A helical minibinder on a SUKH superfamily protein

The surface that this binder covers, on a SUKH superfamily protein from Actinocrispum wychmicini, is assembled from helices, strands and the loops between them. Nonpolar side chains lie alongside exposed backbone and several acidic groups. The binder, 73 residues long, meets this surface with its second and third helices. No experimental measurements are used here; the structures and all effects on binding are computational predictions.

Target sequence: MDLEPLARLRTVLASFPAGLAYEMSGLVYDPSSRAYDWAAIENSVGVGLPADYKRLMDGYGSLVVGGIFIVSPDDFLAEHERLANDLRDWFADEPEGARPIHPEPDGLLLCASTEGRDILWWDTSNPDPDRWPILWDVEFDRHTFNGTLTELLVADLTGTLDPQLTAFTVGE

Starting binder sequence: MAKELIEKMRDFLENIENMSIKSRKRGFSVLKKELFIFLRSGPSPEDIEEVVELFFKVRKKYLKKLDEYYERR

At the start, the binder's F36 rests on the target's F16, M24, D156 and L157, while its K25, R59 and D67 form salt bridges with the target. Each new design mutates the incumbent, the best binder so far, and is compared with it.

The first design carries F36->L, which our model estimates to diminish binding. Leucine still reaches the target's F16 and L157 but gives up M24 and D156, and the binder's neighboring I37 loses touch with the target's G159. The smaller side chain probably covers this largely nonpolar patch less well than the ring does.

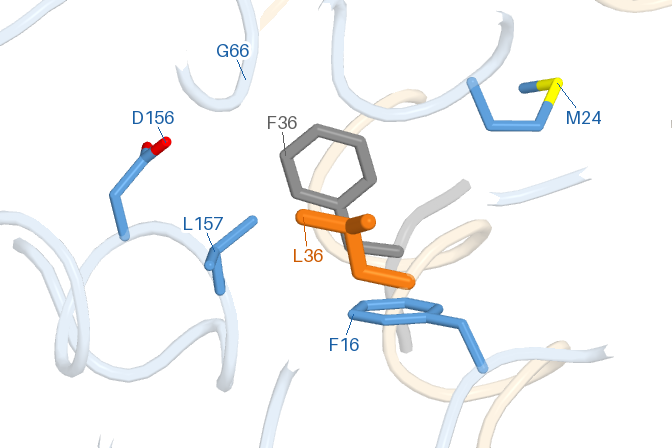
F36->L beside the target's F16, M24, D156 and L157, with the old side chain in gray, the new one in orange and target residues in blue. Only one of the repeated predictions is pictured each time, with dashes for its possible hydrogen bonds; some don't hold up in repeat predictions, and the text doesn't count them.

There is reason to expect that S29->F makes binding stronger. Serine has no lasting contact with the target, whereas phenylalanine lies against its L161, P163 and T166. The likely benefit is the burial of nonpolar surface that serine is too short to reach. This design becomes the incumbent.

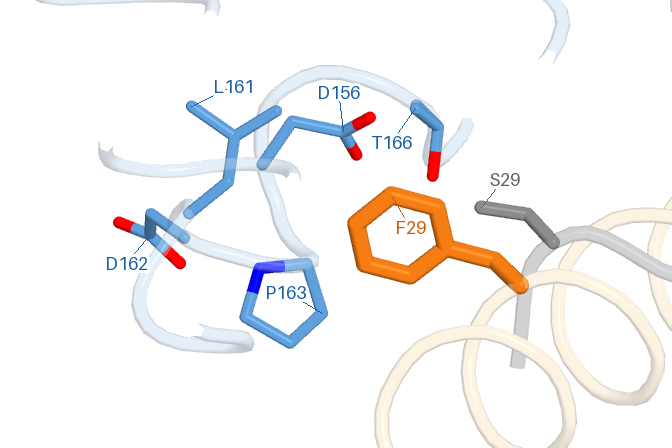
S29->F near the target's L161, P163 and T166.

K33->Q with R40->N, set against the incumbent, is predicted to be equivalent. Lysine 33 only leans on the target's G159; glutamine adds hydrogen bonds to the backbone of G159 and L161. Asparagine 40 trades arginine's contacts with the target's S15 and F16 for a hydrogen bond to the L157 backbone. Gains and losses may cancel, and the pair is not kept.

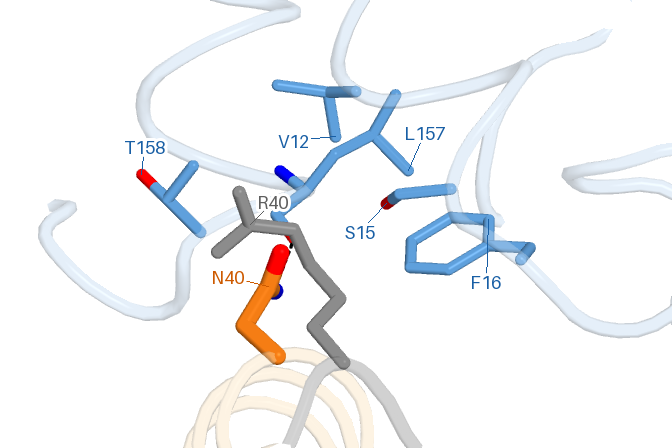
R40->N near the target's S15, F16 and L157.

Relative to the incumbent, F28->Y with L35->N seems, in the prediction, to strongly disfavor complex formation. No reliable binding arrangement emerges. The old contacts do not explain this, since F28 only grazes the target's E115 and L35 has no regular partner on the target. Both mutations add polarity, which might disturb the binder's own helical packing. Neither is retained.

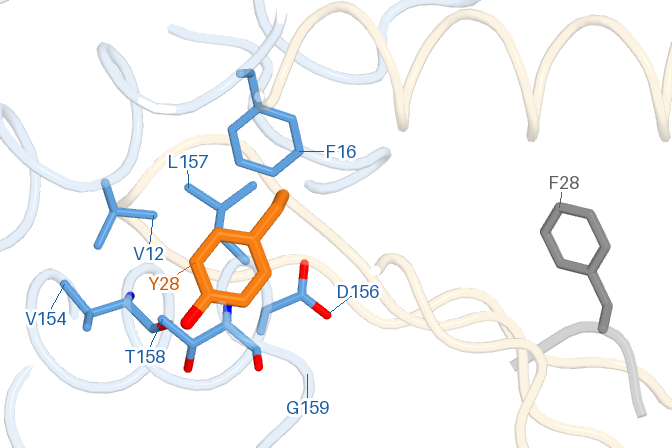
F28->Y, laid onto the incumbent's pose, with the target's F16, D156 and L157 among the residues drawn.

Our model estimates that F36->M with R40->K diminishes binding. Methionine keeps the target's F16 and L157 and reaches M24, T158 and G159, but leaves L27, G66 and D156. Lysine loses arginine's hold on the target's S15 and F16 and finds no replacement. Either change could be responsible, though the result agrees with the leucine design in suggesting that position 36 prefers a ring. The incumbent stands.

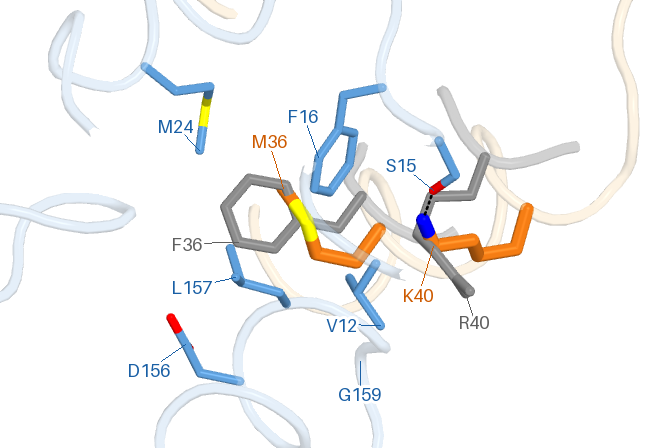
F36->M and R40->K near the target's S15, F16, M24, D156 and L157.

K33->Q with L66->S can be expected to strengthen binding. Glutamine keeps lysine's contact with the target's G159 and adds hydrogen bonds to the D156 side chain and the backbone of D156, T160 and L161. An amide both donates and accepts hydrogen bonds, which suits an exposed loop. Serine 66 only brushes the target's G116, where leucine rested. Glutamine offers the more visible explanation, but it brought no net gain alongside R40->N, so the credit stays with the pair. Both mutations are carried forward.

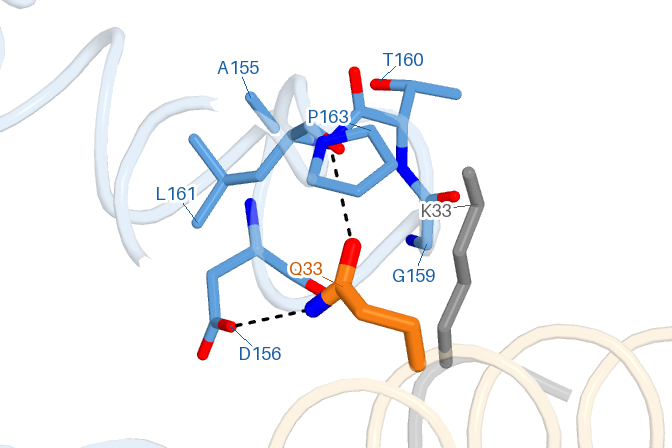
K33->Q beside the target's D156, G159, T160 and L161.

I37->R with R40->N, against this new incumbent, is predicted to be stronger. Arginine 37 touches the target's G159 as isoleucine did, and also hydrogen-bonds to its backbone. Asparagine 40 again leaves the target's S15 and F16 for the L157 backbone. These two backbone sites lie where a target helix ends, and free carbonyls at such ends generally welcome donors. That may explain the gain, although the mutations are not separated. Both enter the incumbent.

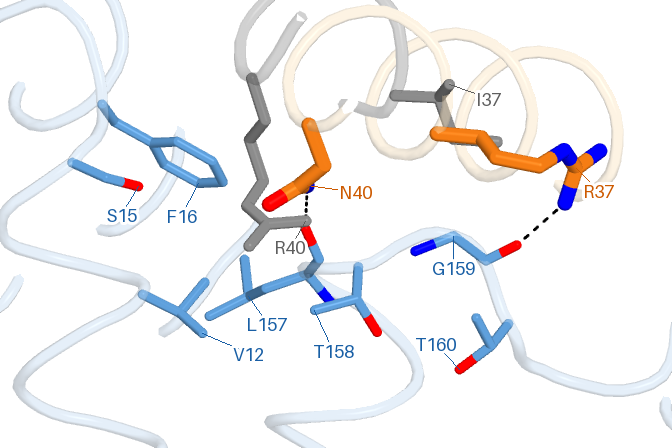
I37->R and R40->N near the target's S15, F16, L157 and G159.

F29->Q with F55->M appears in the model to disfavor complex formation. By now the binder's F29 lies against the target's W136, L161, P163, L165 and T166. Glutamine keeps W136 and T166 and hydrogen-bonds to D156, but abandons the leucines and the proline. Methionine 55 scarcely reaches the target's M24, on which F55 rests. The new polar bond apparently cannot repay the lost packing, and the design is set aside.

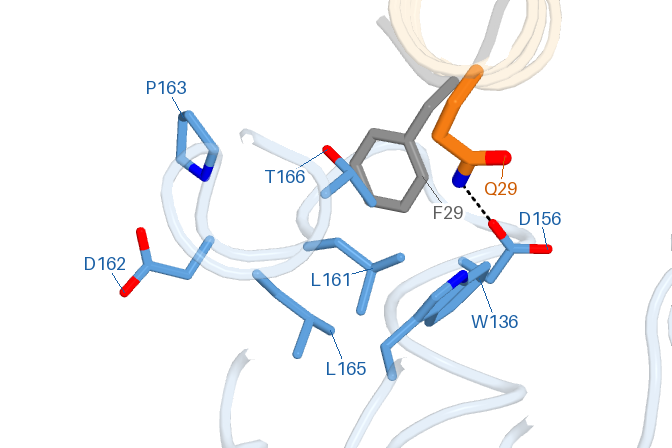
F29->Q among the target's W136, D156, L161, P163, L165 and T166.

Our model estimates that F55->T leaves binding essentially unchanged. Threonine touches the target's M24, as phenylalanine does, so a ring seems unnecessary here. This points to position 29 as the likelier source of the preceding loss. The incumbent keeps F55.

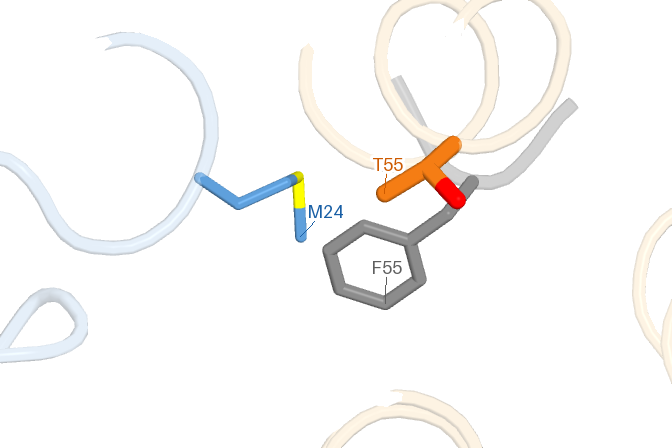
F55->T beside the target's M24.

There is reason to expect that K22->R with F56->Q makes binding neither stronger nor weaker. Arginine preserves lysine's contacts with the target's E139, D141 and F168, adding a salt bridge to E172 and a hydrogen bond to the E139 backbone. Glutamine 56 exchanges packing on the target's L20, E23 and M24 for a hydrogen bond to the E23 backbone. The effects may offset each other or both be small, and neither mutation is adopted.

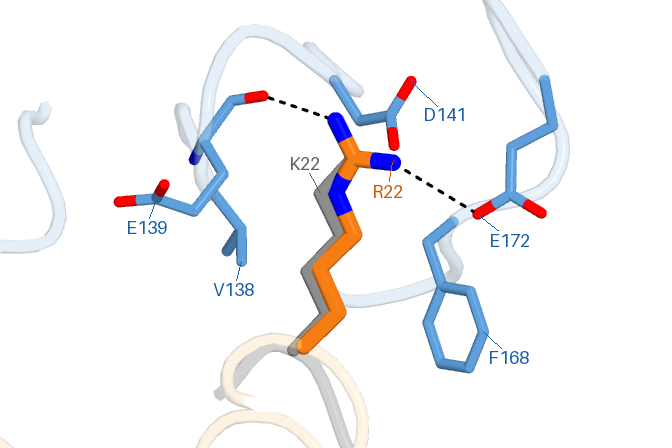
K22->R near the target's E139, D141, F168 and E172.

For F29->T with R37->H, the prediction is weaker binding than the incumbent's. Threonine only skims the target's D118 and W136, vacating the nonpolar site that phenylalanine fills. Histidine loses arginine's hydrogen bond to the target's G159 backbone and hardly meets that loop. Both side chains seem too short to replace the old contacts, and the pair is dropped.

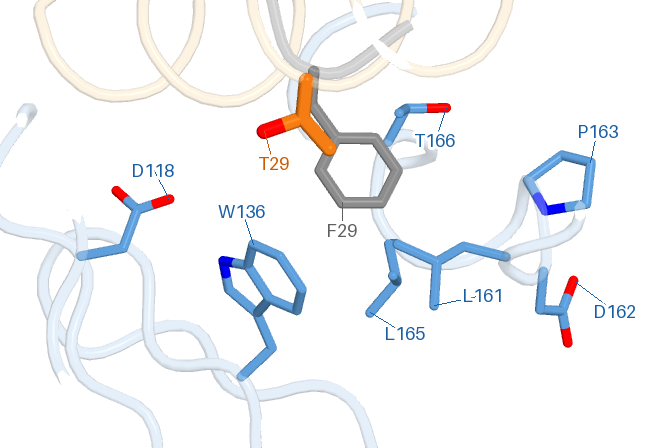
F29->T near the target's D118, W136, L161, P163 and T166.

Relative to the incumbent, F29->M with R37->M also seems to disfavor the modelled complex. Of phenylalanine's target partners, methionine 29 retains only W136, and methionine 37 cannot supply arginine's hydrogen bond to G159. The shares of the loss are unresolved, but nonpolar character alone does not reproduce the ring's contacts. The incumbent is unchanged.

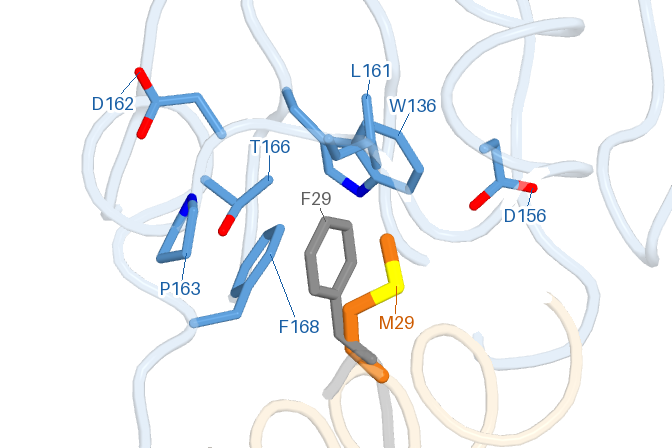
F29->M near the target's W136, L161, P163 and T166.

Our model estimates no real change in binding from L63->I with R73->W. Isoleucine lies against the target's E115 just as leucine does. Tryptophan keeps arginine's contact with the target's W90 but loses the salt bridge to E139, which pairs with the binder's K25 instead. That exchange may compensate. Neither mutation is kept.

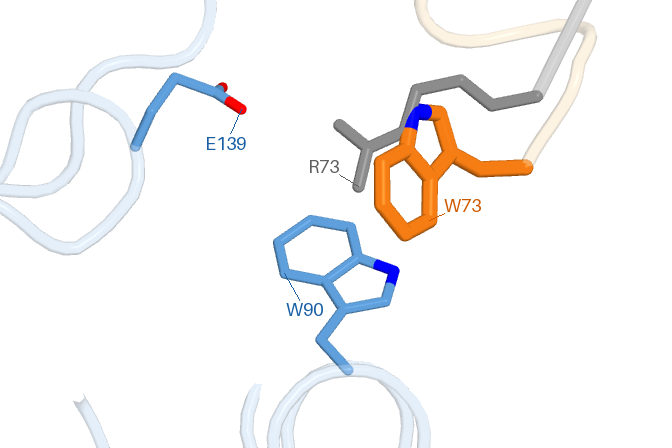
R73->W beside the target's W90 and E139.

I21->H with N40->F is expected to make binding weaker. Histidine adds a hydrogen bond to isoleucine's contact with the target's E139. Phenylalanine packs against the target's V12, F16 and T158 but forfeits asparagine's bond to the L157 backbone, and the binder's K32 loses its salt bridge to the target's D156. The ring may cover a backbone group without satisfying it, though histidine could also be at fault. The design is discarded.

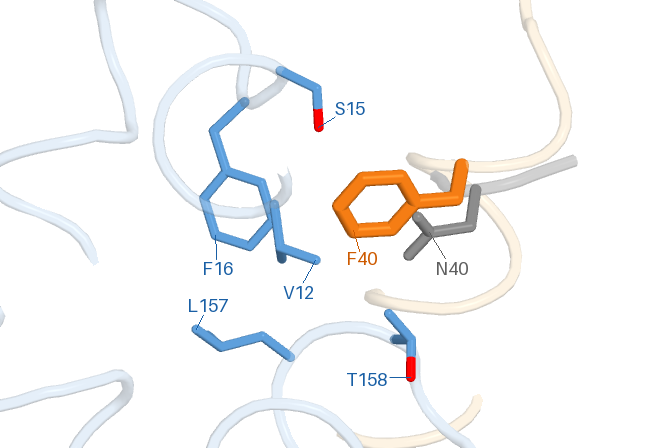
N40->F near the target's V12, F16, L157 and T158.

K22->R with S23->Q, against the incumbent, is computed to be equivalent. Arginine again keeps lysine's contacts and adds a bond to the target's E139 backbone, while serine and glutamine alike only graze its F168. Either positive side chain seems adequate beside the target's D141, and the incumbent stays.

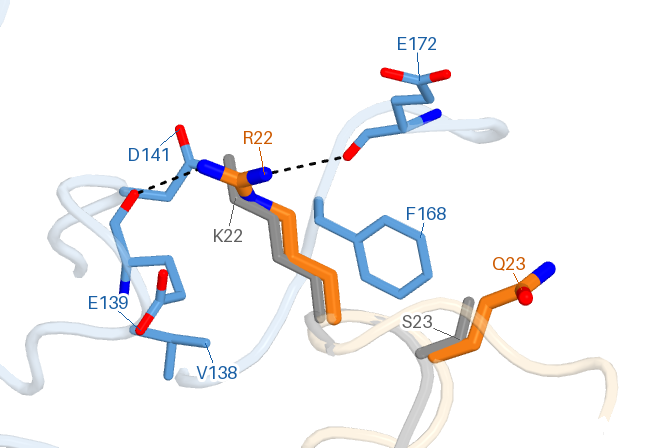
K22->R and S23->Q near the target's E139, D141 and F168.

Q33->N with R73->M seems to leave the predicted complex formation unaffected. The shorter amide loses the target's D156 but keeps the bonds to the T160 and L161 backbone, which may be the ones that matter. Methionine 73 drops the salt bridge to the target's E139 and barely reaches W90, and the binder's K25 again takes up E139. The pair is not adopted.

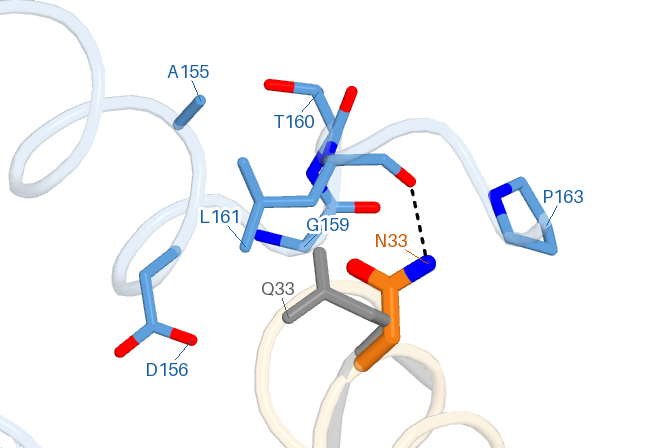
Q33->N beside the target's D156, G159, T160 and L161.

Our model estimates that R37->A with R59->Q does not appreciably change binding. Alanine loses the hydrogen bond to the target's G159 backbone, and glutamine replaces a salt bridge to its E115 with a hydrogen bond. Neither arginine appears essential, so the incumbent stands. This strengthens the inference that losing F29 explains the weaker predictions for the designs that changed both 29 and 37.

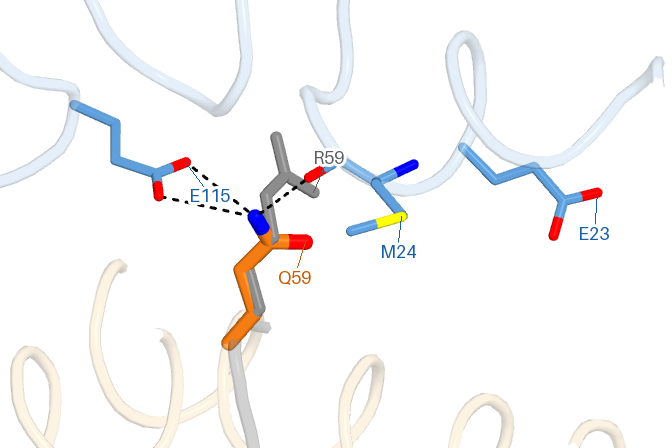
R59->Q near the target's E23, M24 and E115.

The best design overall carries S29->F, K33->Q, I37->R, R40->N and L66->S. It is predicted to bind far better than the starting binder, and its interface is modelled with confidence.

Final binder sequence: MAKELIEKMRDFLENIENMSIKSRKRGFFVLKQELFRFLNSGPSPEDIEEVVELFFKVRKKYLKKSDEYYERR

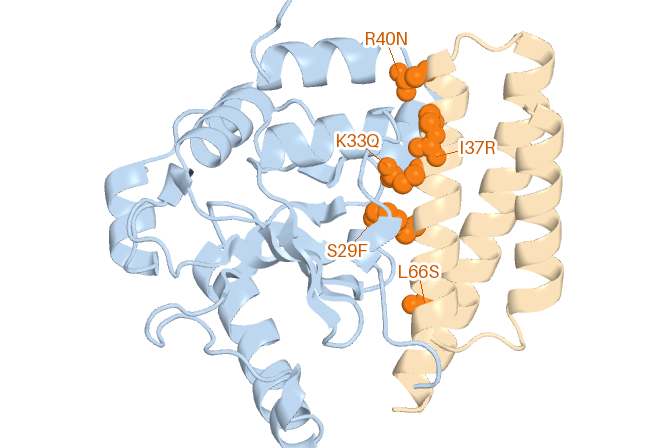
The final complex, with the target in pale blue, the binder in pale orange and the side chains that differ from the start as orange spheres.

For this target, the predictions favor two aromatic anchors on the binder's second helix: F29 against the target's W136, L161, P163, L165 and T166, and F36 against its F16, M24, L157 and T158. Between and beside them, they favor amides that reach target backbone, with glutamine or asparagine at 33 and asparagine at 40, although this evidence comes from paired mutations. Positive side chains at 22 and 25 complement the target's D141 and D118, while binder positions 37, 55, 59, 63 and 73 appear more tolerant. The changes to avoid are smaller or more flexible replacements for either anchor and, with less certainty about the individual mutations, a ring at 40 or added polarity at 28 and 35.